User: What is the target, and where does the binder sit?

Model: The target is PurS, a subunit of phosphoribosylformylglycinamidine synthase, from a Chloroflexota bacterium. The binder, a nanobody, sits against a helical face and a neighbouring strand. Structures and outcomes here are all predictions, with no binding measurements behind them.

User: These are the sequences, each numbered straight through rather than by an antibody scheme.

Target: MSETYLAHIRVYFKPGIHDPESETISRALGRLGFDQIASLSAGKFFDVNIEAGDADDASKIARQMCDTLLANPVIETYSVEIVD

Starting nanobody: EVQLLESGGGLVQPGGSLRLSCAASGRTRGLALTGWFRQAPGKGREFVATIDTALGSTYYGDSVKGRFTISRDNSKNTAYLQMNSLRAEDTAVYYCAASRVFDHEFDPLDIYKYWGQGTQVTVSS

Predicted complex (target, then binder):
Amino acid sequence: MSETYLAHIRVYFKPGIHDPESETISRALGRLGFDQIASLSAGKFFDVNIEAGDADDASKIARQMCDTLLANPVIETYSVEIVD
Amino acid sequence: EVQLLESGGGLVQPGGSLRLSCAASGRTRGLALTGWFRQAPGKGREFVATIDTALGSTYYGDSVKGRFTISRDNSKNTAYLQMNSLRAEDTAVYYCAASRVFDHEFDPLDIYKYWGQGTQVTVSS
Repeated sequence: MSETYLAHIRVYFKPGIHDPESETISRALGRLGFDQIASLSAGKFFDVNIEAGDADDASKIARQMCDTLLANPVIETYSVEIVD
Repeated sequence: EVQLLESGGGLVQPGGSLRLSCAASGRTRGLALTGWFRQAPGKGREFVATIDTALGSTYYGDSVKGRFTISRDNSKNTAYLQMNSLRAEDTAVYYCAASRVFDHEFDPLDIYKYWGQGTQVTVSS
């Protein structure tokens, strides 16, 4: 029996990878007076409704999407939560 | 909610073995990772091992790889940490932790929202 599962997917830069967008945003915030920033990172968020037999199956499908297209494995990584 | 209950800690000689258990109860469907962290006195929590509920894959911190084995009994919602070849530096409070979030990096502390009470492991001659 197939059901629809909502997957919350975050795609973000791996630890230690240079992220020019985050650096640009951090510098702009500094110019606006936000001197408190110790670190900043930016990423992508996807909400995907997935047809699957159960939550584990939905998770596997979501991870395949990340491995295949949504994340660049050289510079990015990801997390997946199936919303119950 | 999810509740985690650890057992199996104790005093053991160097080179000895212990097996820790983590029984999960409550709303356990949808857990993605169940694993172990440890904390020695005066130090932060260190990633030890985790197991992926969906795929059964296992992941280990560098300091324990080859000596520790994590496993899971799905019928009992219980994870096990088999600790072999124990050393003095393995002395710590061991915490079971669980996450509904699968993270491809496995060890970010902040994704683990459910924690056990901790069990003391002491390796001393």

How do they meet?

Model: In the nanobody's CDR1, R27 forms a salt bridge with target D84. In CDR2, D52 pairs with target R63, while A54 and L55 lie against target K60. CDR3 runs along the target strand from T77 to E81. Each trial alters the nanobody and is compared with the running best, initially this design.

User: What happens with D to S at position 52 and F to S at position 102?

Model: Predicted affinity decreases sharply. Binder D52 offered a negative charge to target R63, while F102 rested against target R63 and Y78, its backbone hydrogen-bonded to V80. Serine supplies neither charge nor a broad surface. The variant cannot be placed reliably, and either swap could be responsible.

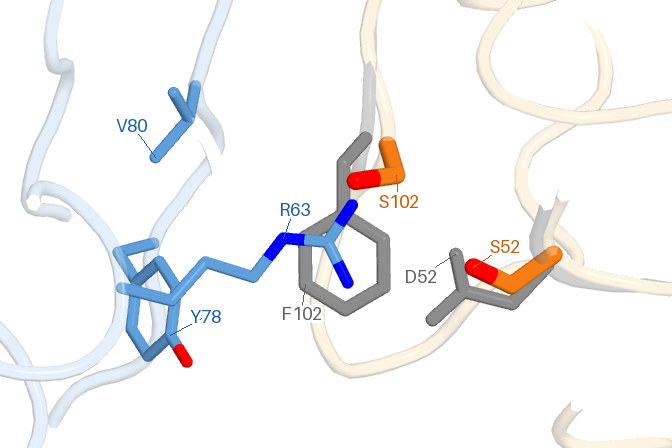
F to S at position 102 and D to S at position 52, overlaid on the earlier pose near target R63, Y78 and V80, with old side chains gray, new ones orange and target residues blue. In every panel, a dashed line is a polar contact in that particular model; the description keeps to bonds found in a majority of the models.

User: And D to M at position 52 with V to L at position 101?

Model: The predicted effect is strongly negative, with no dependable binding geometry. Methionine cannot form the salt bridge to target R63. Binder V101 lies against target E81, and the longer leucine might fit poorly there, though the lost charge could be explanation enough.

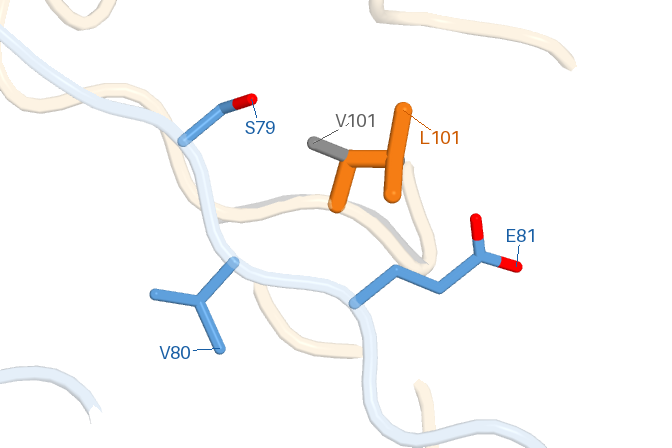
V to L at position 101, overlaid on the earlier pose near target S79, V80 and E81.

User: What about R to K at position 27 and D to N at position 52?

Model: This pair underperforms badly in silico, and its placement is uncertain. Lysine keeps the charge that R27 presented to target D84, whereas asparagine keeps aspartate's shape but neutralizes it. That suggests target R63 needs a charged partner, although the lysine may contribute too.

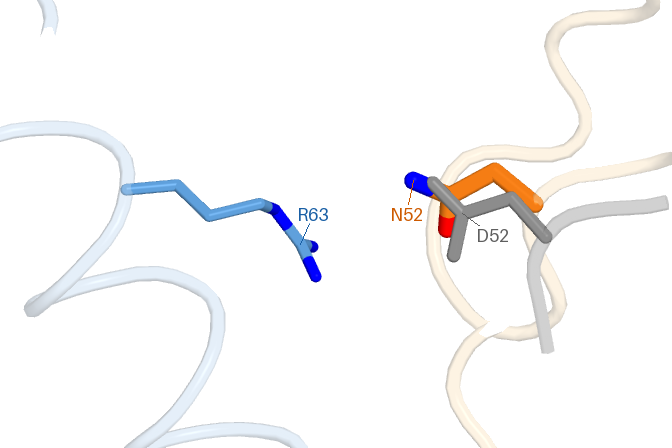
D to N at position 52, beside target R63.

User: How do R to N at position 27 and F to T at position 102 fare?

Model: They are predicted to be very damaging, leaving no trustworthy pose. Asparagine gives up the charge pairing with target D84, and threonine is probably too small to cover target R63 and Y78 as the ring does.

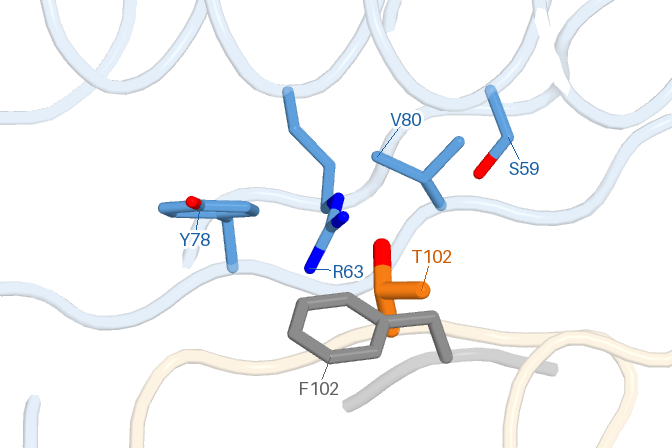
F to T at position 102, near target S59, R63, Y78 and V80.

User: What comes of L to Y at position 55 and D to Y at position 103?

Model: Predicted affinity increases, and this becomes the running best. Binder L55 touched target K60; Y55 reaches R63 as well, plausibly because a ring lies well along those long, basic side chains. Binder Y103 stays against target S79 but loses the aspartate's hydrogen bond to Y12.

Elsewhere, binder R27 gains a hydrogen bond to the backbone of target D84, and binder E105 trades its hydrogen bond with target T77 for a salt bridge with K14. Neither tyrosine can be credited alone.

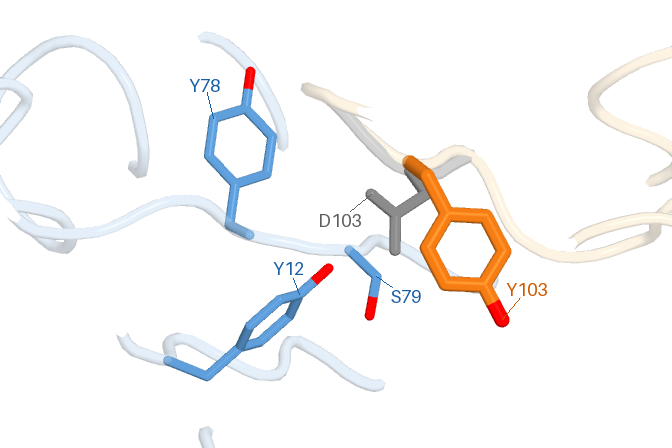
D to Y at position 103, near target Y12, Y78 and S79.

User: And G to T at position 30 with H to E at position 104?

Model: Together they outperform the running best in silico and replace it, with both tyrosines carried along. Binder G30 only grazed target A55 and I82, whereas T30 has a side chain to settle against I82 and D84. Binder R100 also gains a salt bridge to target D84.

Like the histidine, binder E104 hydrogen-bonds to target T77 and touches Y78. However, it loses the backbone bond to Y78 and brings a negative charge near target D67, while binder E105 lets go of target K14. The gains around D84 may outweigh these costs.

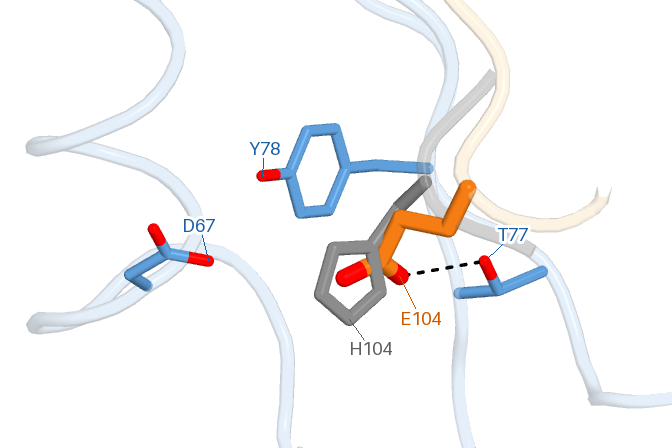
H to E at position 104, near target D67, T77 and Y78.

User: What do R to V at position 100 and F to K at position 102 do?

Model: They are expected to reduce affinity greatly, and no convincing complex emerges. Valine cannot keep the salt bridge to target D84. Lysine replaces the ring beside target R63 with a positive charge that may be repelled.

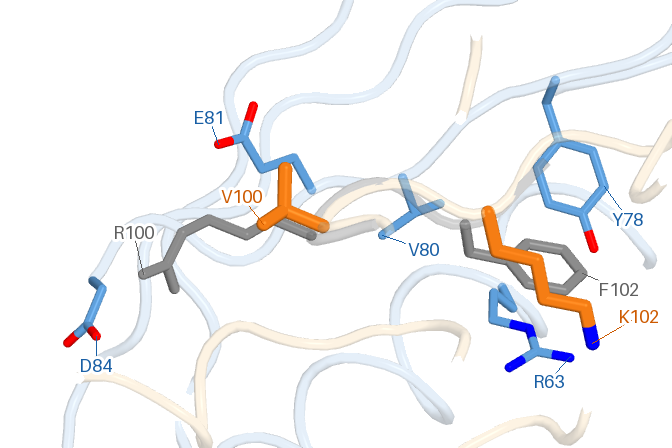
F to K at position 102 and R to V at position 100, overlaid on the earlier pose near target R63, Y78, V80, E81 and D84.

User: How about D to G at position 52 and V to F at position 101?

Model: The result is a large decrease in predicted affinity, with the binding mode unresolved. Glycine leaves target R63 without its acidic partner, and phenylalanine may be too bulky where valine meets target E81. Both swaps at position 101 coincide with losing D52, so its own tolerance remains unclear.

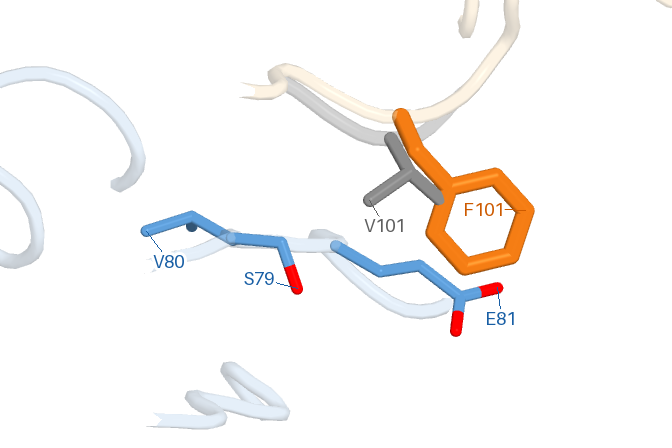
V to F at position 101, near target S79, V80 and E81.

User: What follows from R to K at position 29 and F to M at position 102?

Model: The predicted effect is negative. In the running best, binder R29 forms a salt bridge with target D84; K29 merely brushes A55, D56 and D84. Binder M102 keeps the contact with target R63 and the backbone bond to V80, but loses Y78. Arginine's reach and phenylalanine's breadth may both matter.

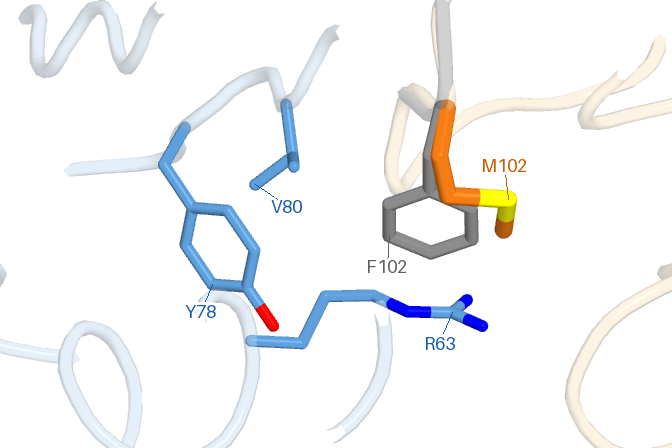
F to M at position 102, near target R63, Y78 and V80.

User: And Y to D at position 55 with E to P at position 104?

Model: Predicted affinity decreases. Despite its complementary charge, binder D55 hardly reaches target K60 and R63, which the tyrosine covered. Binder P104 still touches target Y78 and removes the like charge near D67, but cannot hydrogen-bond to T77. A new contact between binder V101 and target S79 apparently does not compensate.

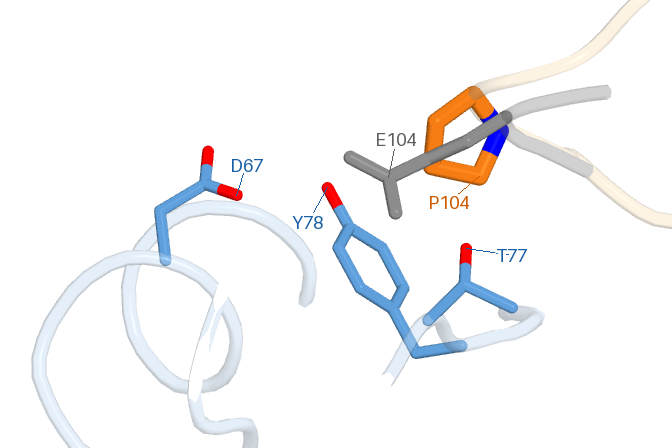
E to P at position 104, near target D67, T77 and Y78.

User: What about F to L at position 102 and Y to F at position 103?

Model: These swaps are predicted to be highly damaging, and the nanobody has no reliable placement. Leucine remains hydrophobic but lacks the flat ring that lay against target R63 and Y78. Position 103, beside target S79, loses only a hydroxyl with no evident hydrogen bond, so the leucine seems the likelier cause.

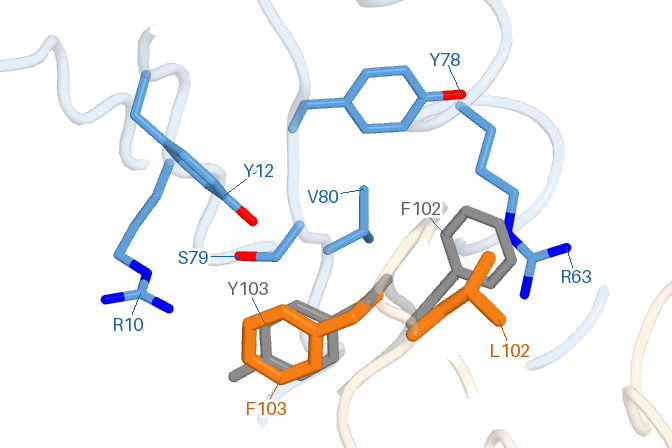
F to L at position 102 and Y to F at position 103, near target R10, Y12, R63, Y78, S79 and V80.

User: How do D to Y at position 52 and Y to R at position 55 turn out?

Model: The variant underperforms by a wide margin in silico, without a credible pose. It removes the acid paired with target R63 and puts a positive charge where tyrosine lay against K60 and R63. Both swaps probably suit this basic patch poorly.

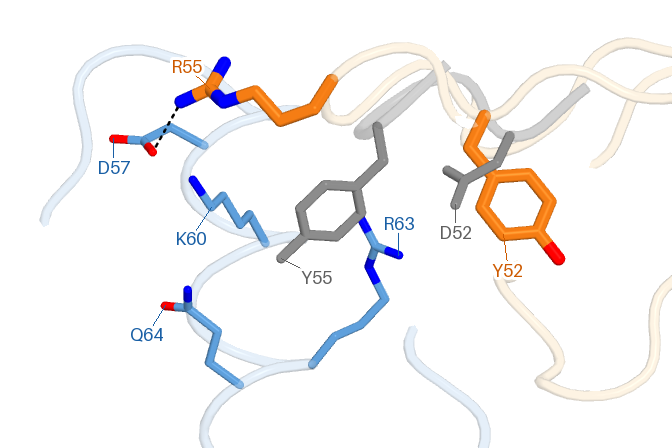
Y to R at position 55 and D to Y at position 52, near target D57, K60, R63 and Q64.

User: And F to Q at position 102 with Y to R at position 103?

Model: A steep reduction in affinity is expected. Binder Q102 touches and hydrogen-bonds to target R63 and keeps the backbone bond to V80, while R103 still meets target S79. Yet binder positions 102 and 104 both lose their packing against target Y78. That may matter more than the new hydrogen bond or binder R100's added contact with target E81.

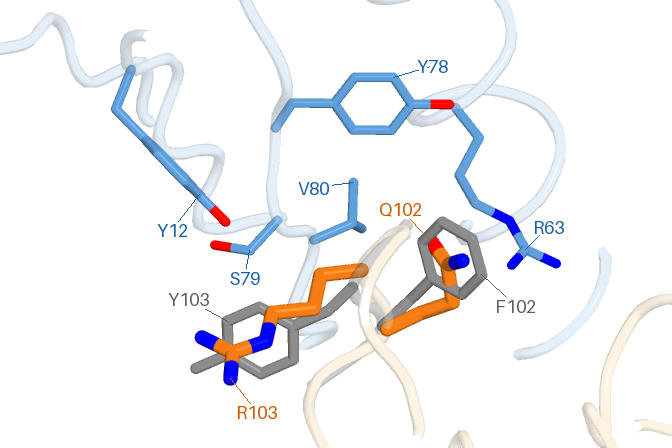
F to Q at position 102 and Y to R at position 103, near target Y12, R63, Y78, S79 and V80.

User: What happens with R to K at position 29 and F to R at position 102?

Model: Predicted affinity decreases severely, and the pose becomes uncertain. K29, replacing an arginine paired with target D84, also featured in the milder loss with M102. Arginine therefore looks worse than methionine at position 102, plausibly because it faces target R63 with a like charge.

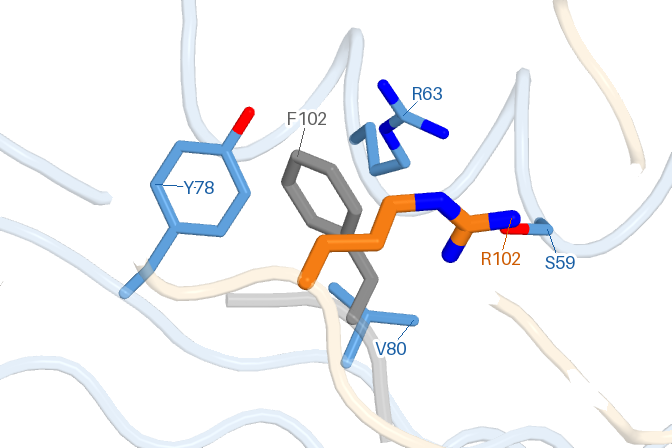
F to R at position 102, overlaid on the earlier pose near target S59, R63, Y78 and V80.

User: What about Y to W at position 55 and E to Y at position 104?

Model: The predicted effect is heavily negative. Binder W55 keeps target K60 but loses R63. Binder Y104 stays against target Y78, regains the backbone bond there and removes the like charge near D67, but gives up the hydrogen bond to T77. Binder T30 and A54 also lose target I82 and D56, respectively. The larger rings may shift the nanobody, though these contacts do not fully explain so large a drop.

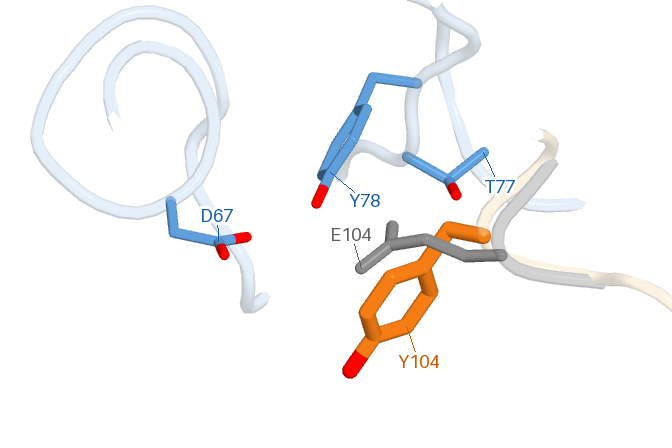
E to Y at position 104, near target D67, T77 and Y78.

User: And Y to E at position 55 with Y to G at position 103?

Model: This combination is expected to reduce affinity. Binder E55 touches target K60 without forming a salt bridge and loses R63. Binder G103 only skims target Y78 and S79, and E104 slips off Y78. Gains elsewhere, including a hydrogen bond from binder A54's backbone to target K60, seem insufficient to replace the two rings.

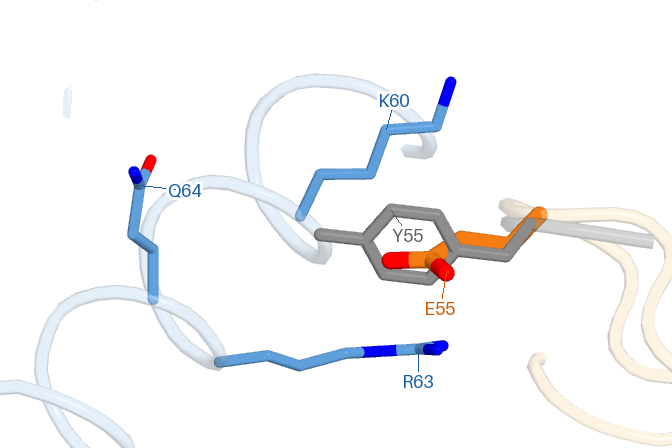
Y to E at position 55, near target K60, R63 and Q64.

User: How do R to H at position 29 and T to Y at position 53 fare?

Model: They are predicted to be tolerated, with essentially no change, so the running best stays. Binder H29 holds target D84 by a hydrogen bond in place of the salt bridge, and Y53, like the threonine, scarcely meets target D56. Binder K76 gains a salt bridge to D56 and R27 rests more closely on D84, perhaps offsetting the contacts that T30 loses with target I82 and A54 with D56.

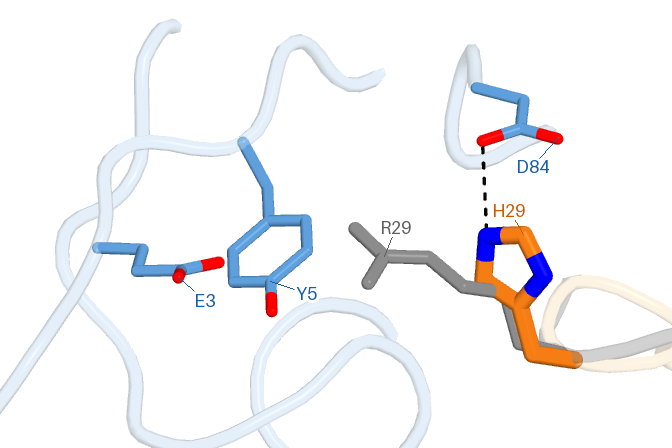
R to H at position 29, near target E3, Y5 and D84.

User: Which design is best overall?

Model: It is the one carrying G to T at position 30, L to Y at position 55, D to Y at position 103 and H to E at position 104. It far outperforms the start in silico, and its interface is predicted with confidence.

Final nanobody: EVQLLESGGGLVQPGGSLRLSCAASGRTRTLALTGWFRQAPGKGREFVATIDTAYGSTYYGDSVKGRFTISRDNSKNTAYLQMNSLRAEDTAVYYCAASRVFYEEFDPLDIYKYWGQGTQVTVSS

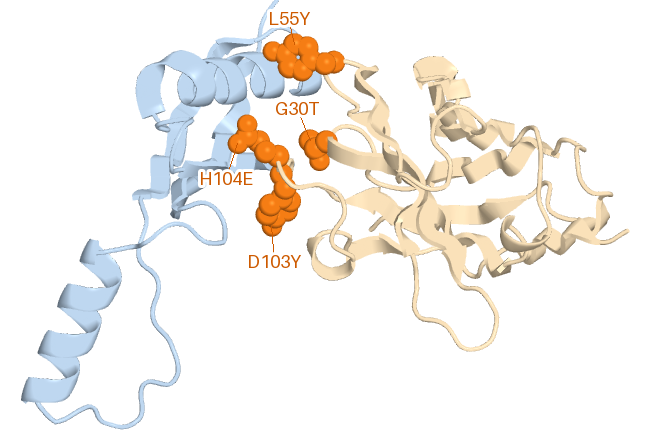
The whole final complex, with the target pale blue, the binder pale orange and side chains that differ from the start as orange spheres.

User: So what does this target want from a binder?

Model: The predictions favor an aspartate at binder position 52 to pair with target R63, and a phenylalanine at 102 to span R63 and Y78 while its backbone bonds to V80. Every variant replacing either does worse, although always with a second swap present.

Around that core, they favor tyrosine at 55 across target K60 and R63, tyrosine at 103 against S79, and a residue at 104 that hydrogen-bonds to T77 while touching Y78. Target D84 is best served by arginines at 27, 29 and 100, with histidine apparently acceptable at 29 and threonine at 30 adding contact with I82.

They argue against removing the charge at 52, placing positive side chains at 55 or 102, or giving up contact with target Y78. Even opposite charge at 55 appears a poor substitute for a ring that fits.